# Reshaping a nanobody surface against a thermonuclease family protein

The target is a bacterial thermonuclease family protein, and the binder is a nanobody of 122 residues. The structures and binding effects described here were all computed by a prediction model, not measured, and real binding may differ.

Target: MSSTAPSNSENDLYTYKAKITSVYDGDTVTANVDLGFKTWAHGEKIRLYRINTPEVRGVERPQGLISRDWLREKLMDKEVLIRTVRDKKGKYGRYLAEIFLDGVNINEQLVEEGLAEYKEY

Starting nanobody: EVQLQASGGGFVQPGGSLRLSCAASGATFRNAVMGWFRQAPGKEREFVSAISARSSGFHYYADSVKGRFTISRDNSKNTVYLQMNSLRAEDTATYYCAWLPVSSGGGFESYWGQGTQVTVSS

Co-folded model of the target and the binder:
């Protein structure tokens, strides 16, 4: 499996410290990203890689708010590690990333809680 | 596939209490948010409460029931509960437990149990 993955540089040239500044829904956040050398990227939009959460509008709203509020409680104003995929923005101007809080992969924890499902990209 | 059986309804006076149970079977129970919905005659089904896949996970409540209802979960028995206190006439409804899918396009109505009637007589 991993030998055929698009990139095995997952040891992770694209891992940054960041502070979460807002949570839009269960899989979309905004962060101030520490690029090192006293340089920051402010207001970067992050899409949680490989997962999907329910919409916060429409018929899915009750489920979507549950996922969003869990993520807000976990991450709002927290310092995290963000591991980006290919270090580039996706089609909606968002980086695809995994978020780690205190060593825990939050993308995976959302799935374990029943708040997200795995999604193919 | 998930199969759901709700029970514990009945007649109760205003201010009284009931505890609903929903036993679930199927491989997805451990990985799903479970919830309670209700439907009064002539009204659309409305959300009541939900609980995360983990028994010690977080809980979510509709504003109309906050502080009066408590959802809980016992994963060893594959069962979710709704403790209903301080019941009011407007809580009268058929109560349904549901598996709440997180995938787009999934219908939460596809995974409903049989409802249990709660009647609060005043």
């Amino acid at each position: 499996m991993s030998s055929t993955a698009p990139s095995n540089s997952e040891n992770d040239l694209y891992t940054y410290k960041a502070k979460i500044t807002s949570v839009y829904d269960g899989d979309t956040v905004t962060a101030n990203v520490d690029l090192g050398f006293k340089t920051w990227a402010h207001g970067e939009k992050i899409r949680l890689y490989r997962i999907n959460t329910p919409e916060v509008r429409g018929v899915e709203r009750p489920q979507g708010l549950i996922s969003r509020d869990w993520l807000r409680e976990k991450l709002m104003d927290k310092e995290v590690l963000i591991r980006t995929v290919r270090d580039k923005k996706g089609k909606y101007g968002r980086y695809l990333a995994e978020i780690f809080l205190d060593g825990v992969n939050i993308n995976e924890q959302l799935v374990e809680e029943g708040l997200a499902e795995y999604k193919e990209y | 596939e998930v199969q759901l059986q709700a029970s514990g309804g009945g007649f109760v006076q205003p201010g009284g209490s009931l505890r609903l149970s929903c036993a679930a079977s199927g491989a997805t129970f451990r990985n799903a948010v479970m919830g309670w919905f209700r439907q009064a005659p002539g009204k659309e089904r409305e959300f009541v409460s939900a609980i995360s896949a983990r028994s010690s996970g977080f809980h979510y409540y509709a504003d109309s029931v906050k502080g009066r209802f408590t959802i809980s979960r016992d994963n060893s028995k594959n069962t979710v509960y709704l403790q209903m206190n301080s019941l009011r006439a407007e809580d009268t409804a058929t109560y349904y437990c549901a598996w709440l899918p997180v995938s787009s396009g999934g219908g939460f109505e596809s995974y409903w149990g049989q409802g249990t009637q709660v009647t609060v007589s005043s």

Both chains are numbered sequentially from the first residue shown, so the nanobody positions do not follow an antibody numbering scheme.

In the starting model, the nanobody sat across two neighboring parts of the target: the helical stretch around Gln63, Ile66 and Trp70, and the segment from Glu112 to Glu117. From the framework, Phe47 lay against the target's Pro62, and Tyr60 against its Leu65 and Ile66. In CDR1, Val33 met Gly114. CDR2 supplied Ala50 against Ile66, Ser52 hydrogen-bonded to Glu113, Arg54 in salt bridges with Glu112 and Glu113, and Phe58 against Trp70 and Leu115. In CDR3, Leu100 covered Gln63, the backbone of Pro101 hydrogen-bonded to Gln63, and Val102 ran along Gly114 to Glu117. This was the first working design.

## 1. R30E, N31I and L100D

Two of these mutations fell in CDR1, where Arg30 had no lasting target contact and Asn31 only grazed the target's Gly114. The third replaced Leu100 of CDR3, which rested on Gln63. Benchmarked against the working design, the variant was predicted to bind far more weakly, so the starting nanobody was retained. The model gave no reliable placement from which to read new contacts. Aspartate's charge may suit leucine's greasy position poorly, but the three mutations cannot be separated.

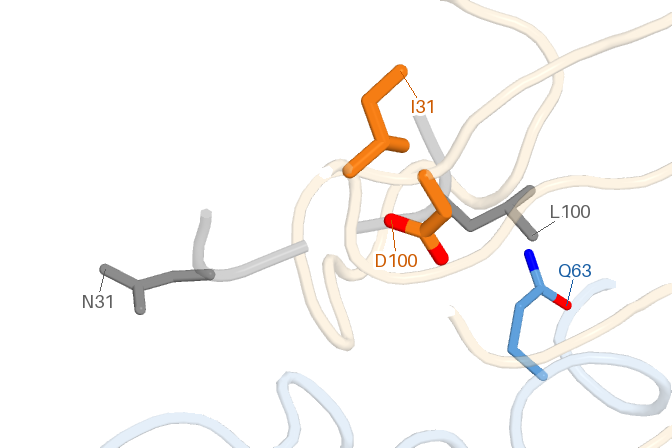
Close-up of L100D and N31I near the target's Gln63, with old side chains in gray, new ones in orange and target residues in blue. Only one of the repeated predictions is pictured each time, with dashes for its possible hydrogen bonds; the text counts only contacts that most of the models share.

## 2. N31D, S52G and L100V

Asn31 and Leu100 were changed again, now to aspartate and valine. In CDR2, Ser52, which hydrogen-bonded to the target's Glu113, became glycine. The binder's predicted grip on the target was loosened, and the working design stayed as it was. No dependable pose emerged. Glycine has no side chain with which to replace serine's hydrogen bond, a possible contributor among three simultaneous changes.

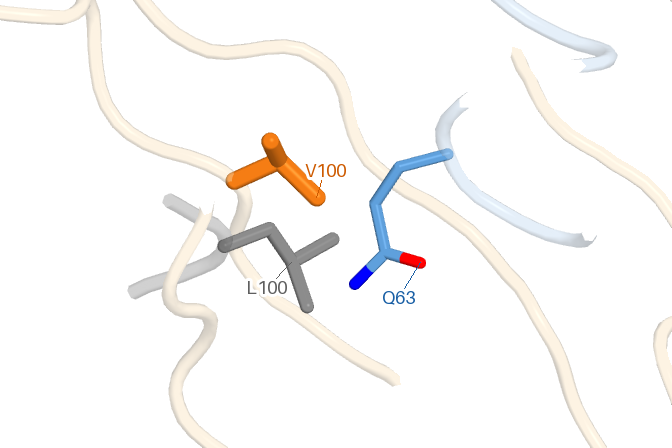
Close-up of L100V beside the target's Gln63.

## 3. F58K

This single mutation exchanged an aromatic side chain in CDR2 for a long, positively charged one. Phe58 had lain against the target's Trp70 and Leu115. Predicted affinity after F58K stood above that of the working design, and the variant took its place. Lys58 kept the contact with Trp70, gave up Leu115 and formed a salt bridge with Glu73. The whole pose shifted slightly: Val33 reached Gln63, Tyr60 reached Pro62, and Arg54 exchanged its salt bridge with Glu113 for a hydrogen bond to the backbone of Glu112. The likeliest reason for the gain is the pairing of lysine's positive charge with acidic Glu73.

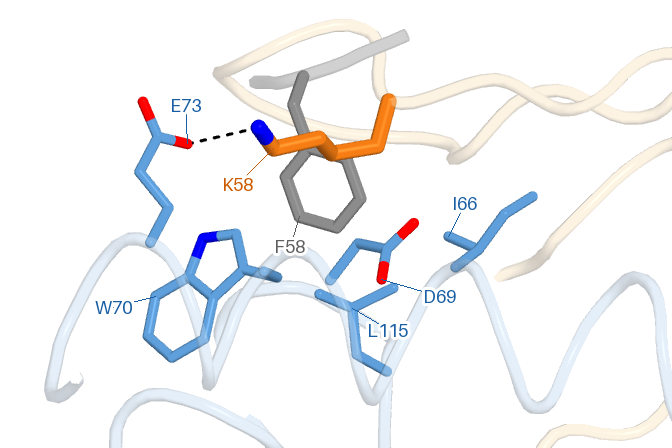
Close-up of F58K, with the target's Ile66, Asp69, Trp70, Glu73 and Leu115.

## 4. R30S, V102I and G105R

Arg30 still had no steady partner. In CDR3, Val102 now touched the target's Pro54 as well as Gly114 through Glu117, and the backbone of Gly105 hydrogen-bonded to Glu60. The mutations were expected to destabilize the complex severely, so the F58K design was kept. The model could not place this variant with confidence. Arginine is far bulkier than glycine and may have disturbed the backbone contact, though this combination alone cannot show it.

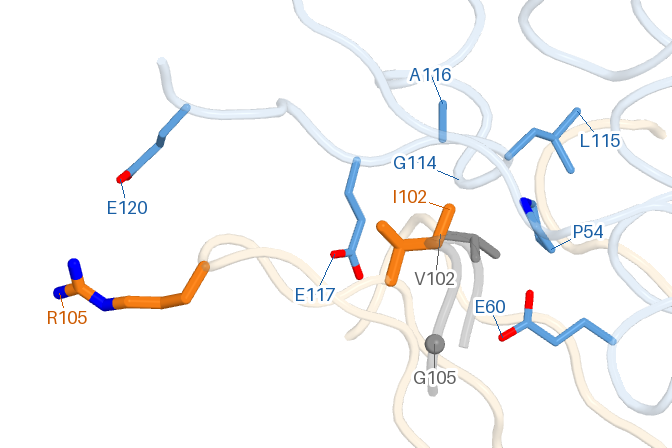
Close-up of V102I and G105R laid onto the earlier pose, with target residues including Glu60, Leu115 and Glu117.

## 5. N31S, P101V, G105P and F108W

Asn31 grazed the target's Gly114. The other three positions lie in CDR3: Pro101 and Gly105 made backbone hydrogen bonds to Gln63 and Glu60, while Phe108 rested on Val59. The variant would bind the target much worse, according to the prediction, and was set aside. Its pose was too uncertain to interpret. Proline is more rigid than glycine, which may have hurt at position 105, but any of the four could have contributed.

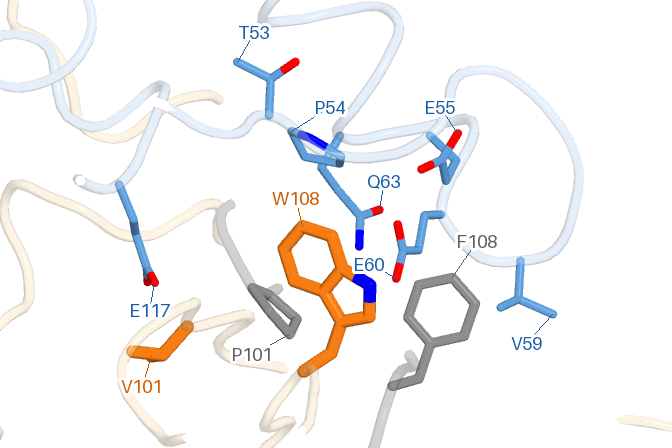
Close-up of F108W and P101V laid onto the earlier pose, with target residues including Val59, Glu60 and Gln63.

## 6. A50Y, L100Y, S103T and G107A

Ala50 in CDR2 made light contact with the target's Pro62 and Ile66. In CDR3, Leu100 covered Gln63, Ser103 lay against Glu117, and the backbone of Gly107 hydrogen-bonded to Glu60. Benchmarked against the working design, this variant ranked far lower for predicted binding, and nothing was carried forward. Its placement was unresolved. Tyrosine may simply be too large for the space occupied by Ala50, although the model did not test that change alone.

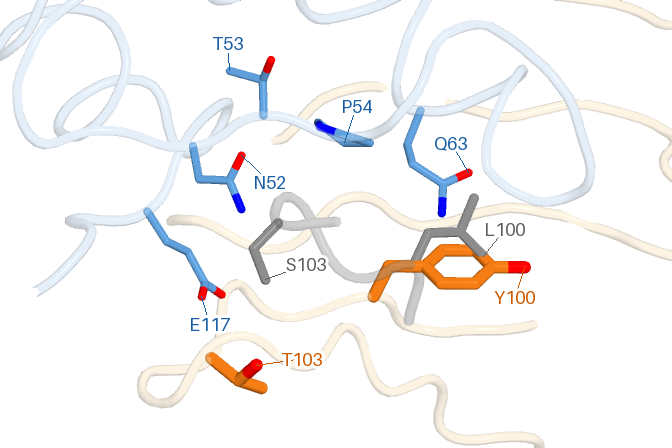
Close-up of S103T and L100Y laid onto the earlier pose, with target residues including Asn52, Gln63 and Glu117.

## 7. V102I, G105R and S110N

The first two mutations had appeared together before; here they were joined by S110N, at a CDR3 position without a steady target contact. Val102 still spanned the target's Pro54 and Gly114 to Glu117, and Gly105 still held Glu60 through its backbone. The predicted grip was greatly loosened, leaving the working design in place. Again, no trustworthy contacts could be read. The repeated pair is a reasonable suspect, but this result does not say which member matters.

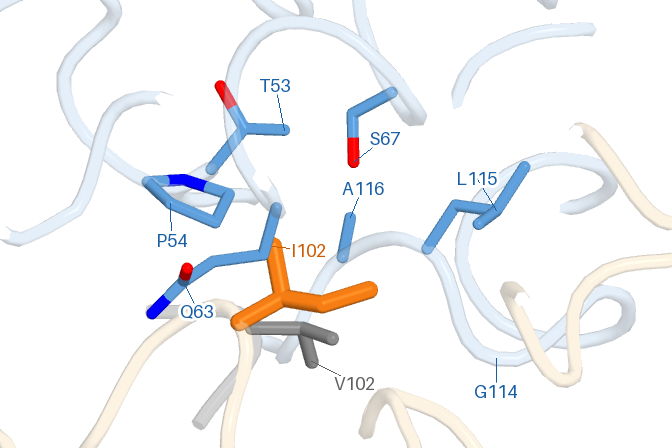
Close-up of V102I laid onto the earlier pose, with target residues including Pro54, Gln63, Leu115 and Ala116.

## 8. S103V

Here a small polar residue in CDR3 was replaced by a branched, greasy one. Ser103 had rested against the target's Glu117. Predicted affinity after S103V stood below that of the working design, so serine remained. The model offered no firm pose, and the known contacts do not explain the loss.

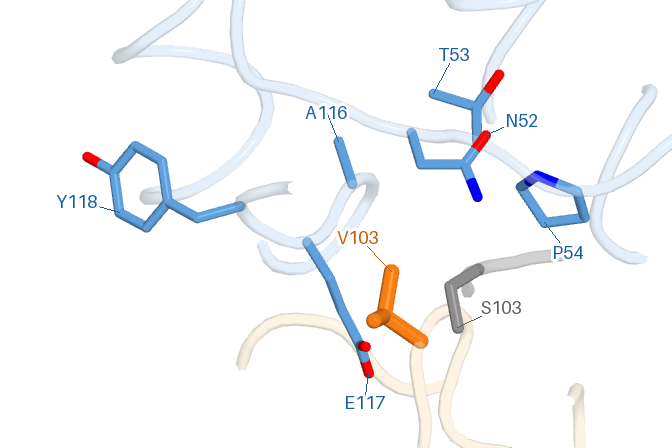
Close-up of S103V laid onto the earlier pose, with target residues including Asn52, Pro54, Glu117 and Tyr118.

## 9. A32P, L100I, S104G and F108L

Ala32 in CDR1 lightly met the target's Gly114. In CDR3, Leu100 sat on Gln63, Ser104 hydrogen-bonded to Asn52 and touched Glu55, and Phe108 covered Val59. The predicted outcome was a strongly destabilized complex, and the working design did not change. No secure pose was available. S104G removes the side chain that reached Asn52, one plausible cost among four untested separately.

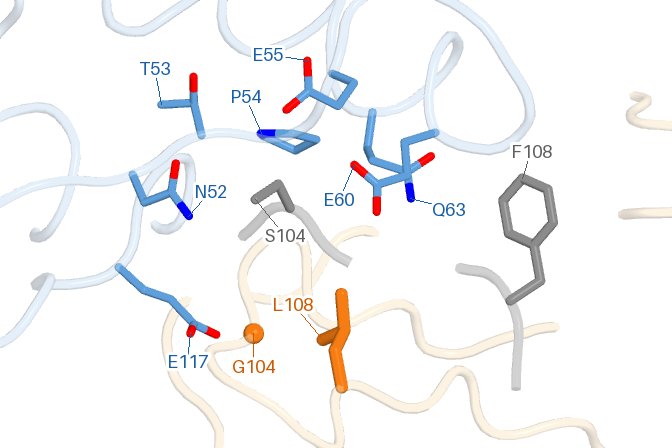
Close-up of S104G and F108L laid onto the earlier pose, with target residues including Asn52, Glu55 and Glu60.

## 10. S52R, S56K and G107H

Two CDR2 serines were replaced by long, positively charged residues. Ser52 made slight contact with the target's Ile66 and Leu115, and Ser56 with Trp70. In CDR3, Gly107 held Glu60 by a backbone hydrogen bond. The variant was predicted to bind much worse and was not adopted. The computed placement was unreliable. Histidine adds bulk where glycine had none, which may have disturbed the loop, but the effects of the three mutations remain entangled.

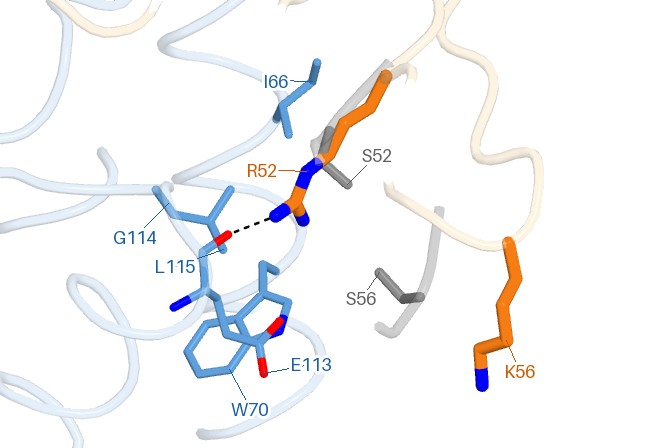
Close-up of S52R and S56K, with the target's Ile66, Trp70, Glu113, Gly114 and Leu115.

## 11. G105R

This mutation had already appeared in combinations and was now made alone. Gly105 of CDR3 offered the target's Glu60 a backbone hydrogen bond. Benchmarked against the working design, the variant ranked far lower for predicted binding, and glycine was kept. No confident new contact appeared. Arginine's charge could in principle attract Glu60, so its bulk is the likelier problem. The result also shows that G105R alone was enough to account for a large predicted loss.

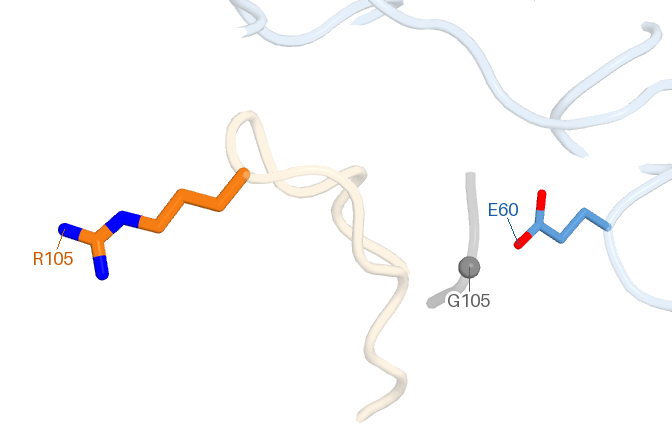
Close-up of G105R laid onto the earlier pose, beside the target's Glu60.

## 12. F29T, S52G, P101T and G105D

Phe29 in CDR1 had no steady target contact, while Ser52 in CDR2 lightly met Ile66 and Leu115. The backbones of Pro101 and Gly105 in CDR3 hydrogen-bonded to the target's Gln63 and Glu60. The predicted grip was loosened severely, so the working design survived unchanged. The pose could not be trusted. Aspartate again puts a side chain where glycine had none, a possible but unisolated cause.

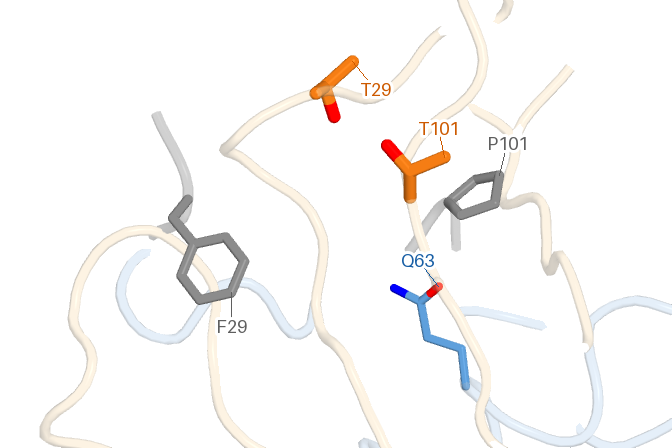
Close-up of P101T and F29T near the target's Gln63.

## 13. A50K, R54F, S103V and G107S

In CDR2, Ala50 lay lightly against the target's Pro62 and Ile66, while Arg54 hydrogen-bonded to the backbone of Glu112 and touched Glu113. In CDR3, Ser103 met Glu117, and Gly107 held Glu60 through its backbone. Predicted affinity fell far below that of the working design, which was retained. The model did not settle on a usable pose. R54F removes a positive charge from an acidic patch, which may have contributed alongside the other changes.

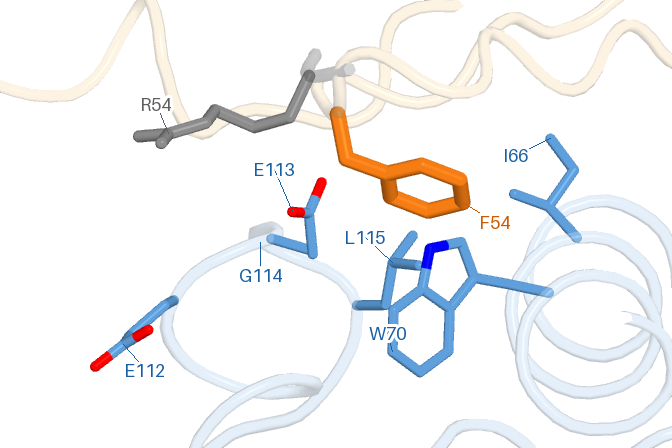
Close-up of R54F laid onto the earlier pose, with target residues including Trp70, Glu112 and Glu113.

## 14. S52R, V102P, S103A and S110N

Ser52 made only slight contact with the target's Ile66 and Leu115. In CDR3, Val102 spanned Pro54 and Gly114 to Glu117, Ser103 touched Glu117, and Ser110 had no steady partner. The complex was predicted to be stabilized, and all four mutations were carried forward. Arg52 reached Ile66, Trp70 and Leu115 and formed a salt bridge with Glu73. Pro102 kept Gly114, Leu115 and Ala116, Ala103 kept Glu117, and Asn110 hydrogen-bonded to Gln63. Lys58 also gained a salt bridge with Asp69. The added charge pairing probably helped, but the gain belongs to the set.

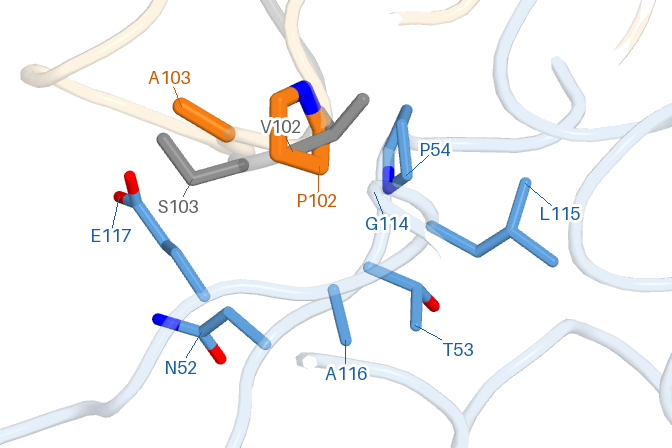
Close-up of V102P and S103A, with target residues including Pro54, Leu115 and Glu117.

## 15. P102I

Only the newly introduced proline in CDR3 was changed. Pro102 lay against the target's Gly114, Leu115 and Ala116. The variant was predicted to bind much worse, and proline stayed in the working design. No clear pose resulted. Isoleucine is greasy and could suit such neighbors in principle, so the contacts leave this loss unexplained.

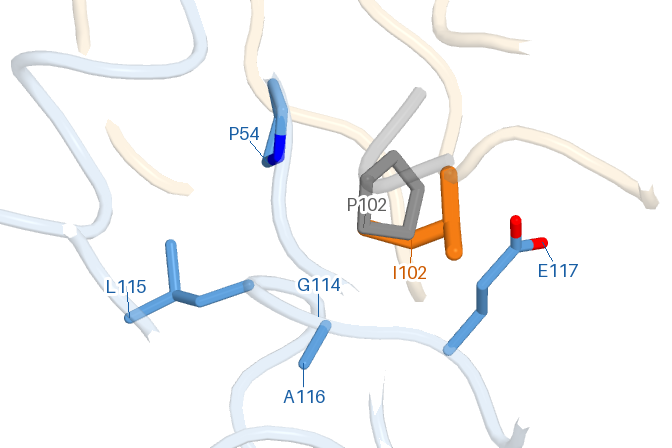
Close-up of P102I, with the target's Pro54, Gly114, Leu115, Ala116 and Glu117.

## 16. R52Y, P102I and A103V

P102I returned with two companions. Arg52 in CDR2 touched the target's Ile66, Trp70 and Leu115 and paired with Glu73; in CDR3, Pro102 met Gly114 through Ala116, and Ala103 met Glu117. Benchmarked against the working design, the variant ranked higher for predicted binding and replaced it. The pose shifted. Tyr52 now rested on Ile66, Ile102 on Gln63, Ile66 and Leu115, and Val103 along Gly114 to Glu117. Asn31 gained a hydrogen bond to the backbone of Gly114, and Val33 met Pro62 and Gln63. Salt bridges from Arg52 to Glu73 and from Lys58 to Asp69 disappeared. Broader greasy contact may have outweighed that lost charge pairing, with no single mutation earning the credit.

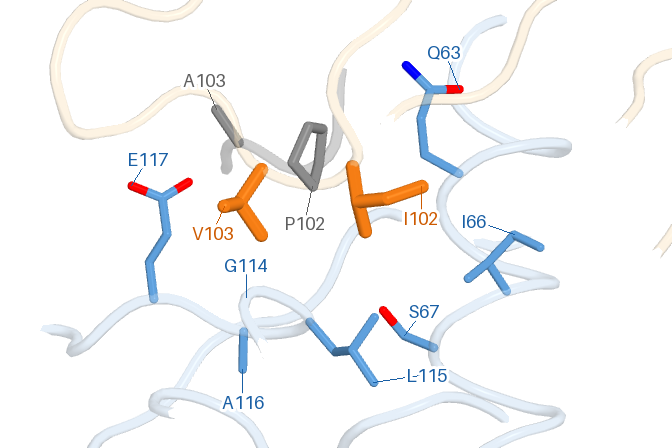
Close-up of P102I and A103V with the old binder laid onto the new pose, and target residues including Gln63, Ile66 and Leu115.

## 17. Y52R, L100G, P101T and G105T

Tyr52 in CDR2 rested on the target's Ile66. In CDR3, Leu100 covered Gln63, Pro101 touched it lightly, and the backbone of Gly105 now hydrogen-bonded to Glu117. The predicted grip was greatly loosened, and the working design was left intact. This time the contacts could be compared. Arg52 kept Ile66 and regained a salt bridge with Glu73, but Gly100 lost Gln63, Thr105 had no steady contact, and Asn31 lost its hydrogen bond to Gly114. The loss of leucine's greasy surface is one likely cost, though not an isolated one.

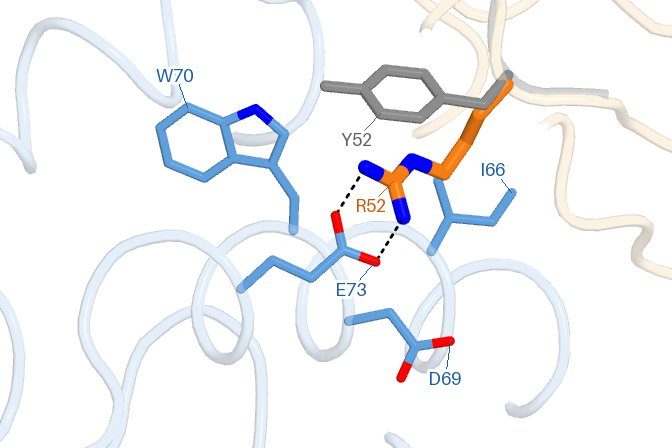
Close-up of Y52R with the old binder laid onto the new pose, and the target's Ile66, Asp69, Trp70 and Glu73.

## The final design

The best design was the one reached with R52Y, P102I and A103V. Relative to the start it carries S52Y, F58K, V102I, S103V and S110N, and its predicted binding is far stronger.

Final nanobody: EVQLQASGGGFVQPGGSLRLSCAASGATFRNAVMGWFRQAPGKEREFVSAIYARSSGKHYYADSVKGRFTISRDNSKNTVYLQMNSLRAEDTATYYCAWLPIVSGGGFENYWGQGTQVTVSS

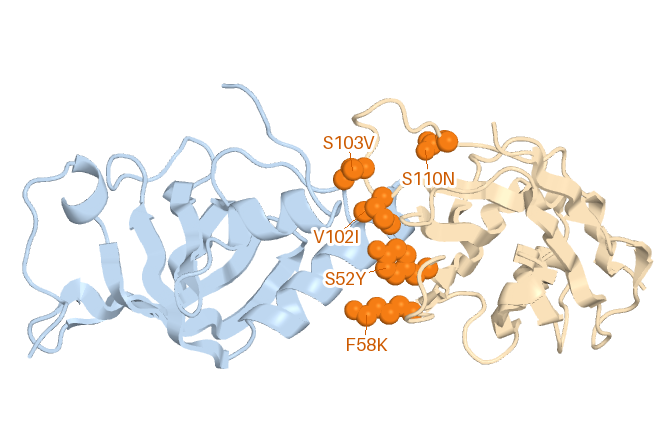
The whole final complex, with the target in pale blue, the binder in pale orange and side chains that differ from the start as orange spheres.

## What this target wants from a binder

The predictions favor a greasy surface over the target's Pro62, Gln63 and Ile66, joined to a CDR3 that follows Gly114 to Glu117. In the final model, binder residues Val33, Phe37, Phe47 and Tyr60 support the first region. They were never mutated, so their importance is inferred from contacts alone.

Position 58 gives the clearest lesson: lysine was favored over phenylalanine in a single change, and its salt bridge with the target's Glu73 remains in the final model. At position 52, both arginine and tyrosine appeared in improved combinations, but arginine also appeared in losing ones. Tyrosine against Ile66 is therefore a reasonable choice, not a proven requirement.

Keep Gly105. Arginine was strongly disfavored there on its own, and proline, aspartate and threonine appeared only in losing combinations. Gly107 deserves similar caution, although its replacements were never isolated. Leu100 is also best retained, since every replacement occurred in a losing set, as did the larger residues tried at Ala50. Arg54 suits the acidic neighborhood of Glu112 and Glu113, but its one replacement was not tested alone.

Positions 102 and 103 should be designed together with their surroundings. Isoleucine at 102 and valine at 103 were each disfavored as single changes in earlier designs, yet both belong to the best one. The predictions favor greasy side chains there only in the right context, which makes combinations worth testing even after a single mutation looks poor.